# Walking Across a Nanobody's Interface with a Bacterial VCBS Domain

Let me start with the two chains. The target was a VCBS domain-containing protein from Chromobacterium, possibly a single domain of it.

Target sequence: AKDGTAHDITVVVNGVNDAATFSGNDAGAVTEDLNVSAANTLDYSGKLNVADADQGQASFDTTRVDNKTNNLGSITIDADGNWHYSVDNAKVQYLGQGDTRTEVFTVYAKDGTAHDITVVVNGVND

The binder was a nanobody, a single antibody domain that reaches its target mostly through three loops, CDR1 to CDR3.

Starting binder sequence: QVKLQQSGGGLVQPGGSLRLSCAASESLSSRHLLGWYRQAPGNQRELVATIFGGAPPEYADSVKGRFTISRDNAKNTVYLQMNNLEPGDTAVYYCNLVRIRILRPNDKYWGQGTQVTVSS

Modelled complex:
């Protein structure tokens, strides 16, 4: 082959698309007075999956959870994406049948990419 | 507006089984909280079972082990399988759908009610 006049053009695509992607369970629900724990809490467990196109799997930042709404409960998430919502049943007793409260949390992959988890608290009549 | 159409109730002897159905007029999703409630004459309506997303269903203590809530998203239908029925299960049963909305009030819908009567 001659020098470069008809040479192949190599397009070098550096790893410019590293943003995490999410799948799995990003929503939960608890119901006042139903399945109340010994600590008097309402609890919901879910699992959110995270992946990074460059390495196939990423992990969650376990130290960062932001409240997107004025939440009565709290959430934790481990590096593998197992998340747990808990709220004191006493704090939600004001909800009657037909009332709900929506609580939204933001979680983060290690690369800083955000995803919201939404938990509804369902009132049951008194 | 979502419409919930119930079917499947009736008269049954103690120890018998019934399956209640509740067909929704829109596609069911992981953001729908689905439930069954019941009301006996003279009593307040009480929660029986709920199901949300992929999580295990939750049940009132009085029906655990006997009732199973499930859903079929292809048919837009939620079910209540009721086994080992007892006279205390006699009530009008209502299905309920809550559509969860981010940063807005949730939408709630009720079915028309289905009578279940357990008598010897």
């Amino acid at each position: 082959a001659k020098d470069g006049t008809a040479h192949d053009i190599t397009v070098v695509v550096n790893g410019v698309n590293d943003a995490a992607t999410f799948s799995g369970n990003d929503a939960g629900a608890v119901t006042e007075d139903l399945n109340v724990s010994a600590a008097n809490t309402l609890d919901y467990s879910g699992k959110l999956n995270v992946a990074d196109a460059d390495q196939g799997q990423a992990s969650f930042d376990t130290t960062r959870v932001d409240n997107k709404t004025n939440n009565l409960g709290s959430i934790t998430i481990d590096a593998d994406g197992n998340w747990h919502y808990s709220v004191d049943n006493a704090k939600v007793q004001y909800l009657g049948q037909g009332d709900t409260r929506t609580e939204v949390f933001t979680v983060y992959a290690k690369d800083g990419t955000a995803h919201d988890i939404t938990v509804v608290v369902n009132g049951v009549n008194d | 507006q979502v419409k919930l159409q119930q079917s499947g109730g009736g008269l049954v002897q103690p120890g018998g089984s019934l399956r209640l159905s509740c067909a929704a007029s829109e596609s069911l999703s992981s953001r729908h909280l689905l439930g069954w409630y019941r009301q006996a004459p003279g009593n307040q309506r009480e929660l029986v079972a709920t199901i949300f997303g992929g999580a295990p269903p939750e049940y009132a203590d009085s029906v655990k082990g006997r009732f199973t809530i499930s859903r079929d998203n292809a048919k837009n239908t939620v079910y209540l399988q009721m086994n080992n029925l007892e006279p205390g299960d006699t009530a009008v049963y209502y299905c309920n759908l809550v559509r969860i909305r981010i940063l807005r009030p949730n939408d709630k819908y009720w079915g028309q009610g289905t009578q279940v009567t357990v008598s010897s």

Both chains are numbered sequentially as shown. Every structure and every outcome in this talk was computed by a model; nothing was measured at the bench.

## The site

The nanobody sat across a sheet of the target, touching strand residues such as Ala27 to Thr31, Gly98 to Val104, and Thr118 to Asn122, plus neighboring loops. This surface mixes small and greasy side chains with many threonines and asparagines, so it offers both packing and hydrogen bonds.

In the starting model, binder Phe52 in CDR2 lay against target Ala27, Gly28, Ala29 and Tyr44. Binder Asn106 in CDR3 hydrogen-bonded to target Thr100 and Thr102, and binder Arg31 in CDR1 paired with target Asp26. Each variant below changed the running best at that moment.

## From the center to the rim: positions 33, 59 and 103

We began in CDR1 with L33G. Leu33 packed against target Ala29 and Asn122. The mutation was predicted to be harmful, so the starting design remained the running best. The model no longer settled on a trustworthy placement, so new contacts can't be read. Glycine has no side chain to fill the space, which probably cost packing.

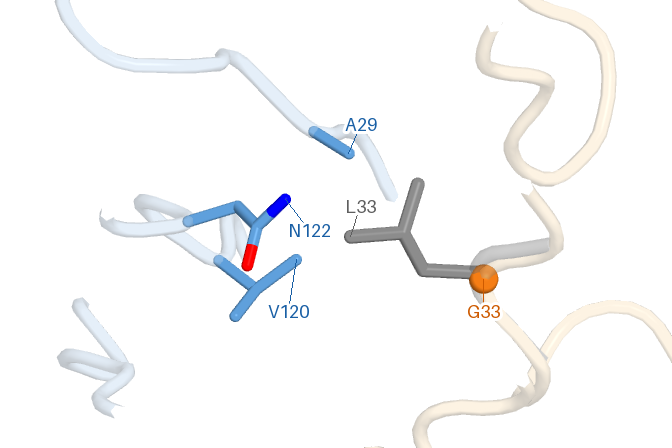
L33G, with the old side chain gray, the new one orange and target residues Ala29, Val120 and Asn122 blue; the variant is laid onto the earlier design's pose. In every panel, a dashed line is a polar contact in that particular model; the discussion ignores those that don't recur across predictions.

Next came Y59V, at the edge of CDR2, where Tyr59 only grazed target Leu34 and Asn35. The predicted effect was neutral, and the running best stood. Val59 still brushed Leu34. With so little contact to begin with, the loss of an aromatic ring likely mattered little.

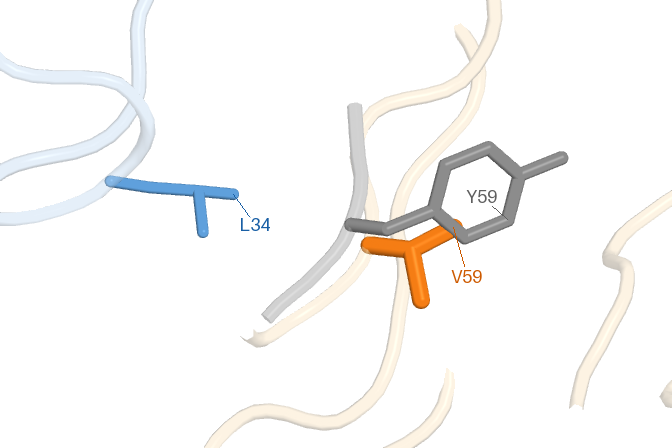
Y59V, shown beside target Leu34.

In CDR3, the variant was L103F. Leu103 packed on target Thr69, out on a loop. It was predicted to bind about as well as before, and was not carried forward. Phe103 reached Lys68 as well as Thr69, and small contacts appeared elsewhere, yet the extra reach brought no clear predicted gain. Perhaps greasy bulk is worth little beside these polar side chains.

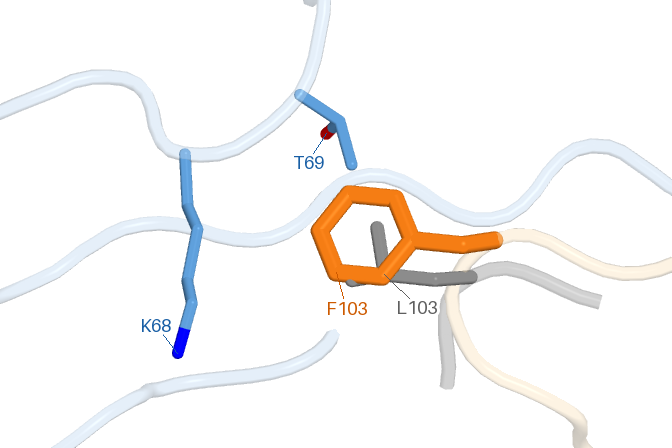
L103F, shown with target Lys68 and Thr69.

## The second loop: positions 56, 52 and 58

P56V came next. Pro56, in CDR2, made no steady contact with the target. The mutation was predicted to be beneficial, and P56V became the running best. The backbone of Val56 now hydrogen-bonded to target Tyr44, while nearby Phe52 shifted toward Thr118 and Val120. A few older contacts were lost. Proline is unusually rigid, so its removal may have let the loop settle differently, though the contacts don't prove it.

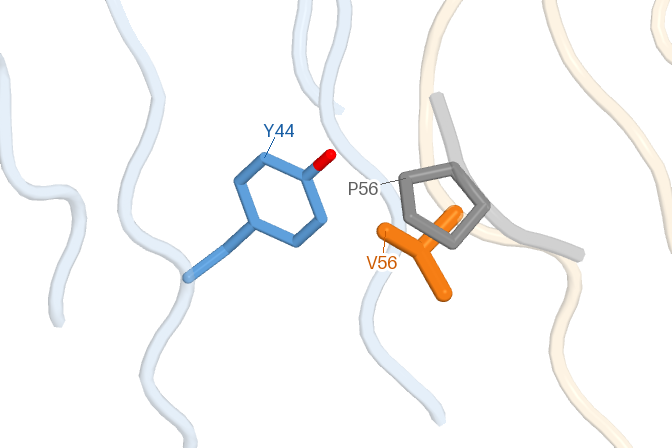
P56V, shown with target Tyr44; the old binder is laid onto the new pose.

On that background we tried F52H. Phe52 now packed on target Ala27, Thr118 and Val120. The variant was predicted to bind far worse, and the running best was kept. No reliable placement remained. Histidine also has a ring, but a smaller and more polar one, likely a poorer match for this largely greasy patch.

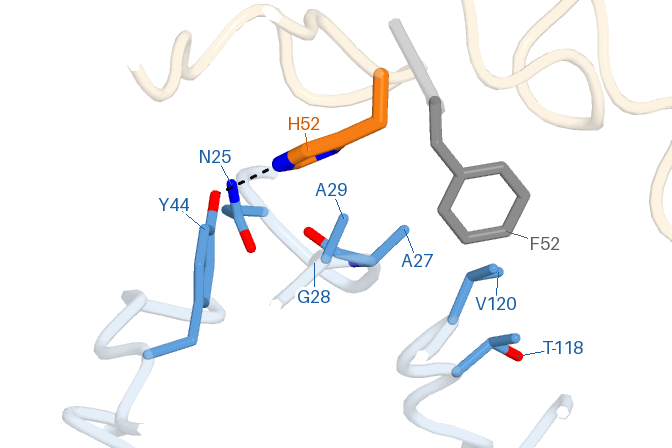
F52H, shown with target Asn25, Ala27, Gly28, Ala29, Tyr44, Thr118 and Val120.

Then E58Q, further along CDR2. Glu58 packed on target Ala29 and Val30, and its side chain hydrogen-bonded to Thr31, both side chain and backbone. The mutation was predicted to be harmless, no better and no worse, so Glu58 stayed. Gln58 kept the packing but lost the modeled hydrogen bonds to Thr31. The two side chains are nearly the same size, which suggests that reach counted for more here than negative charge.

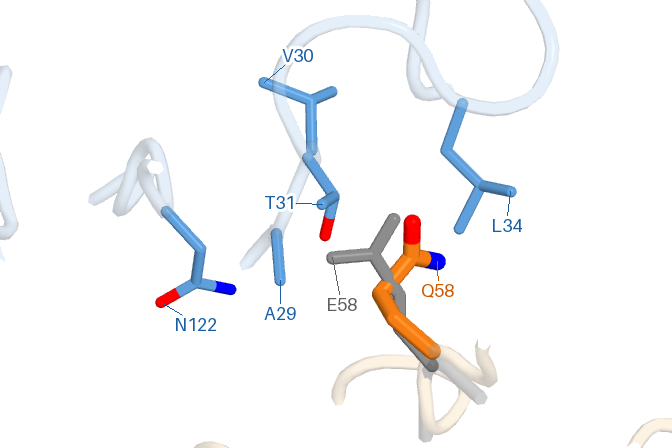
E58Q, shown with target Ala29, Val30, Thr31, Leu34 and Asn122.

## Back to the center: positions 33, 52 and 59

We returned to CDR1 with L33Y. In the running best, Leu33 packed on target Thr100 and Val120. This variant was predicted to bind far better, and it was carried forward as the running best. Tyr33 kept both contacts, then added packing and a hydrogen bond to target Asn122. A side chain that is both aromatic and polar plausibly suits a spot where greasy and polar neighbors meet.

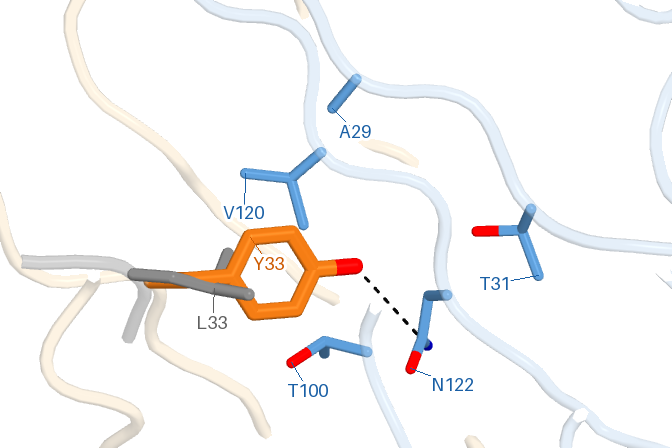
L33Y, shown with target Ala29, Thr31, Thr100, Val120 and Asn122.

F52Y put a second aromatic residue to the test at position 52, where Phe52 packed on target Ala27, Thr118 and Val120. The predicted effect was neutral, and Phe52 was retained. Tyr52 held all three contacts and also touched Ala29. It kept the large ring, which is probably why the added hydroxyl was tolerated.

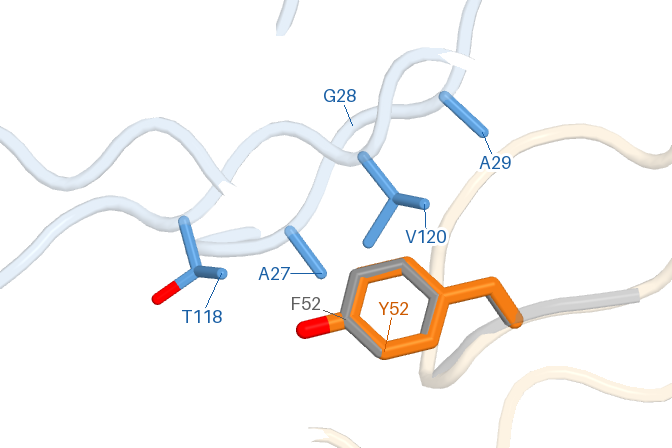
F52Y, shown with target Ala27, Gly28, Ala29, Thr118 and Val120.

Y33W revisited the CDR1 position. Tyr33 was packing on target Thr100, Val120 and Asn122, with its hydrogen bond to Asn122. The mutation was predicted to be strongly deleterious, and Tyr33 stayed. The model found no dependable placement. Tryptophan is bulkier, so crowding is a reasonable guess, but no contacts are left to confirm it.

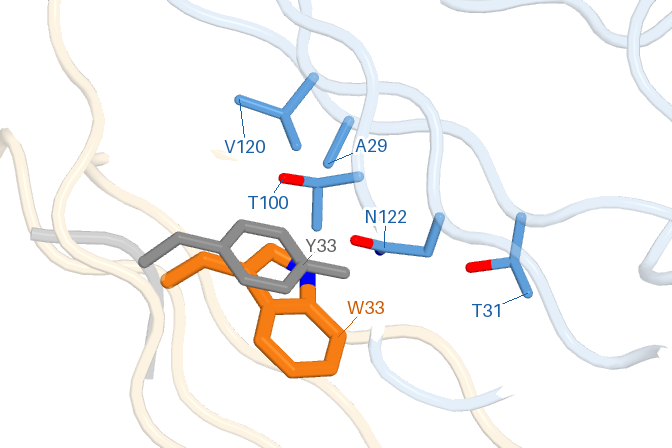
Y33W, shown with target Ala29, Thr31, Thr100, Val120 and Asn122.

With Y59F we were back at the rim, where Tyr59 had only a faint touch on target Leu34. The variant was predicted to be neither helpful nor harmful, and the running best did not change. Phe59 grazed Leu34 just as lightly. The missing hydroxyl had no modeled partner on the target, so little was there to lose.

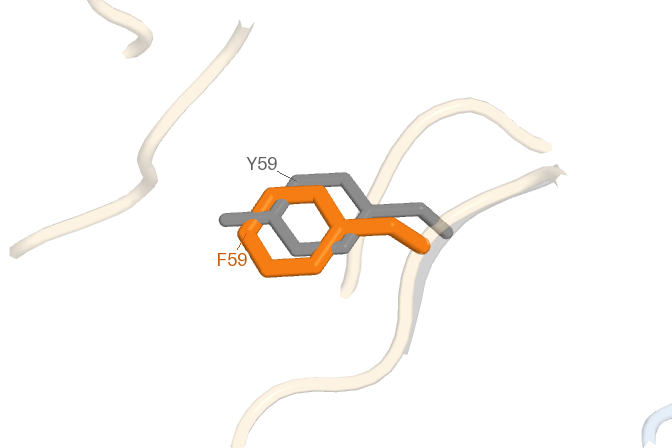
Y59F, with no target residue close enough to be drawn.

## The third loop and its neighbors: positions 106, 52, 55, 58 and 102

N106Y changed the CDR3 asparagine that hydrogen-bonded to target Thr100 and Thr102. It was predicted to be severely harmful, and Asn106 was kept. Again, no placement could be trusted. Tyrosine is polar too, but much larger, so it may not have fitted where asparagine did.

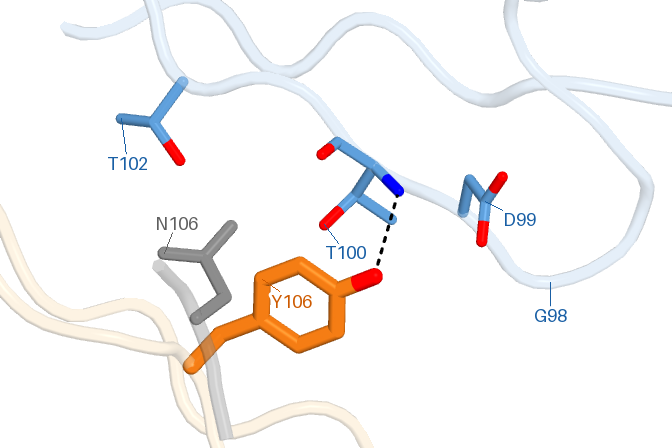
N106Y, shown with target Gly98, Asp99, Thr100 and Thr102.

F52E placed a charged residue where Phe52 packed on target Ala27, Thr118 and Val120. The predicted effect was strongly negative, and Phe52 held its place. The interface could not be modeled with confidence. A negative charge is costly to bury against alanine and valine, a likely reason for the loss.

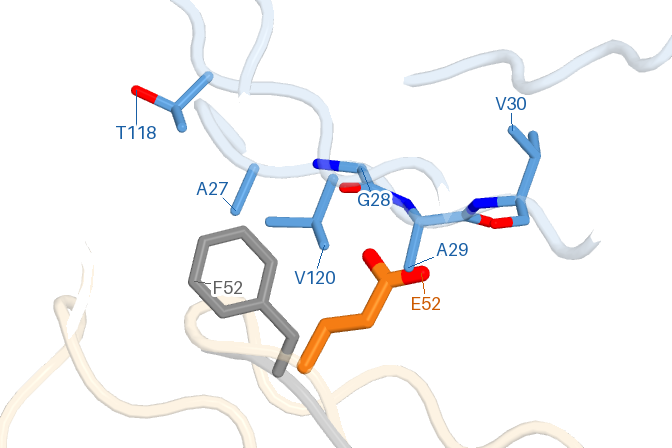
F52E, shown with target Ala27, Gly28, Ala29, Val30, Thr118 and Val120; the variant is laid onto the earlier design's pose.

The next variant was A55V. Ala55, in CDR2, packed on target Gly28 and Tyr44. The mutation was predicted to be deleterious, so the running best went on unchanged. Yet Val55 touched more of the target, adding Ala27 and Ala29, while neighboring Val56 lost its packing on Tyr44. The contact list doesn't explain the result; the larger side chain may have strained a tight spot.

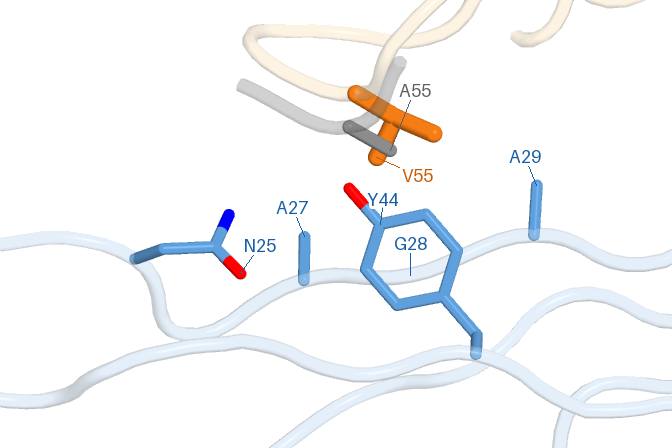
A55V, shown with target Asn25, Ala27, Gly28, Ala29 and Tyr44.

E58N followed. Glu58 was packing on target Val30 and Leu34, with side-chain hydrogen bonds to Thr31. This one was predicted to bind worse, and Glu58 stayed. Asn58 lost all those contacts and made one hydrogen bond to the backbone of target Ala29. Asparagine is shorter than glutamate or glutamine, which fits the idea that length matters here.

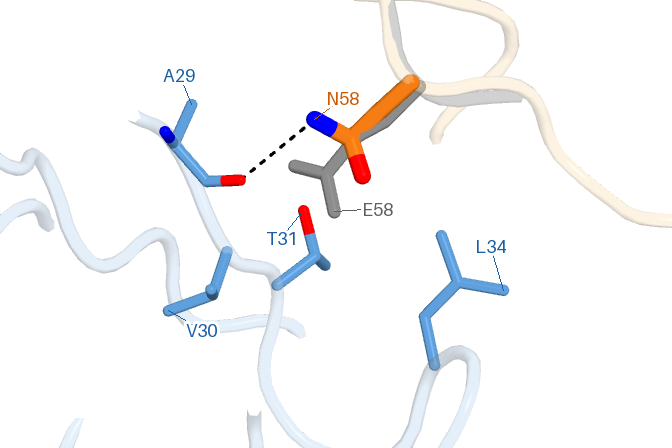
E58N, shown with target Ala29, Val30, Thr31 and Leu34.

I102V was a small trim in CDR3, where Ile102 lightly touched target Thr69, Thr102 and Val104. It was predicted to make no real difference, and it was not carried forward. Val102 packed on Val104. Both residues are greasy and similar in size, so a flat result is unsurprising.

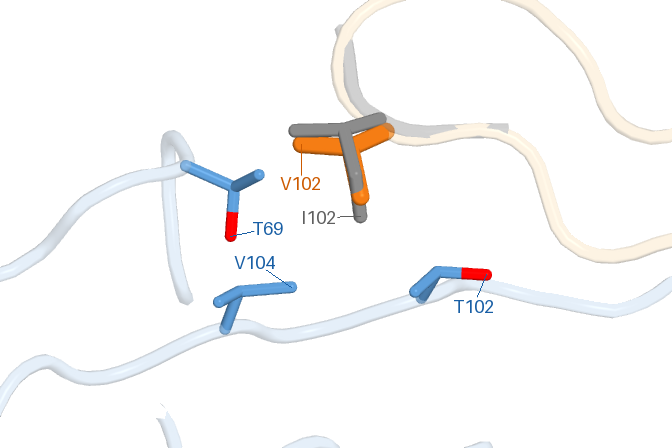
I102V, shown with target Thr69, Thr102 and Val104.

## Loop ends: positions 54, 106 and 103

G54N sat in CDR2, where Gly54 made only light contact with target Asn25, Ala27 and Tyr44. The variant was predicted to bind better, and G54N joined the running best. The Asn54 side chain hydrogen-bonded to target Asn25 and Asp26 and to the backbone of Gly24, Asp26 and Ala27. Its own backbone also bonded to Asn25. A compact polar side chain seems well matched to this polar loop.

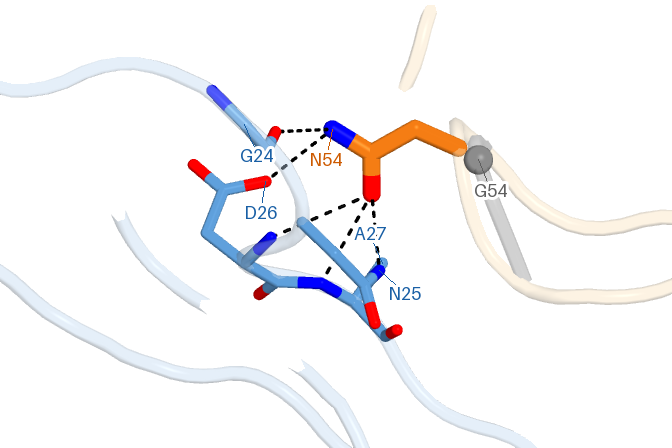
G54N, shown with target Gly24, Asn25, Asp26 and Ala27.

N106L brought us back to the CDR3 asparagine and its hydrogen bonds to target Thr100 and Thr102. It was predicted to be badly deleterious, and Asn106 remained. Leu106 packed on Thr100 but made neither hydrogen bond, and bonds made by binder Tyr33, Arg45 and Asn54 were lost as well. Leucine is similar in size to asparagine but not polar, so lost polarity is the likelier culprit.

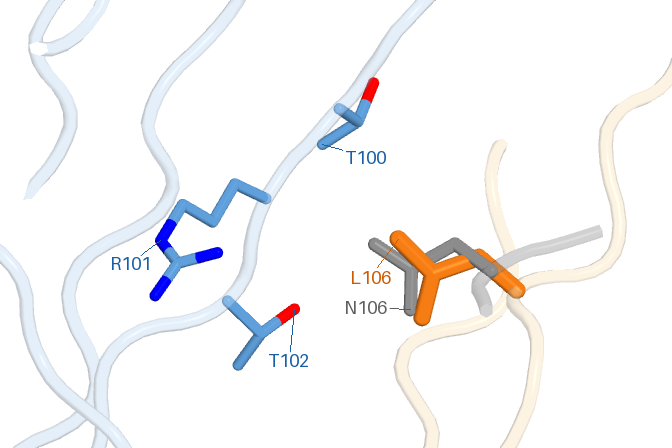
N106L, shown with target Thr100, Arg101 and Thr102.

L103F was tried again, now on a changed background, with Leu103 still packed on target Thr69. The predicted effect was neutral once more, and Leu103 was kept. Phe103 again added Lys68. As before, wider contact at this loop bought no clear predicted advantage.

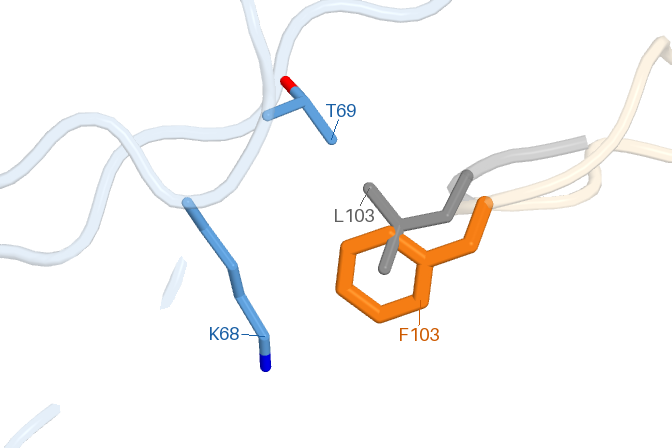
L103F on the later background, shown with target Lys68 and Thr69.

## The design we ended with

The overall best was the starting nanobody carrying P56V, L33Y and G54N. It was predicted to bind far better than the start, in a confidently modeled interface.

Final binder sequence: QVKLQQSGGGLVQPGGSLRLSCAASESLSSRHYLGWYRQAPGNQRELVATIFGNAVPEYADSVKGRFTISRDNAKNTVYLQMNNLEPGDTAVYYCNLVRIRILRPNDKYWGQGTQVTVSS

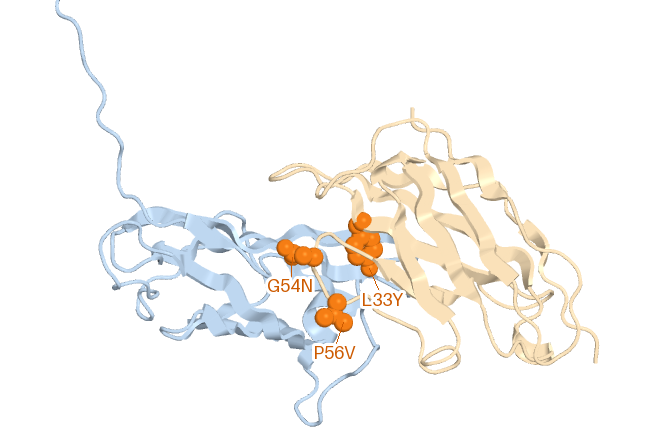
The whole final complex, with the target pale blue, the binder pale orange and the side chains that differ from the start as orange spheres.

## What this target wants from a binder

The predictions favor a greasy aromatic anchor at position 52, against target Ala27, Thr118 and Val120. Phenylalanine and tyrosine served about equally; histidine and glutamate did not.

At position 33, they favor tyrosine, which can pack on Thr100 and Val120 and also bond to Asn122. Leucine was workable, while glycine and tryptophan were both predicted to be worse, so size seems to matter in both directions.

At position 106, keep asparagine facing Thr100 and Thr102. Neither a larger polar residue nor a greasy one of similar size replaced it.

Along CDR2, asparagine at 54 suits the polar loop from Gly24 to Ala27, and valine at 56 was favored over proline, for reasons less certain. Position 55 is best left small, since valine there was predicted to hurt. Position 58 wants length: glutamate or glutamine, not asparagine.

Positions 59, 102 and 103 tolerated the few changes tried, so they look like places to adjust other properties, not to seek affinity.

Two cautions remain. More contacts did not always mean a better prediction, as A55V and L103F showed. And whether any of these designs truly binds is still unknown.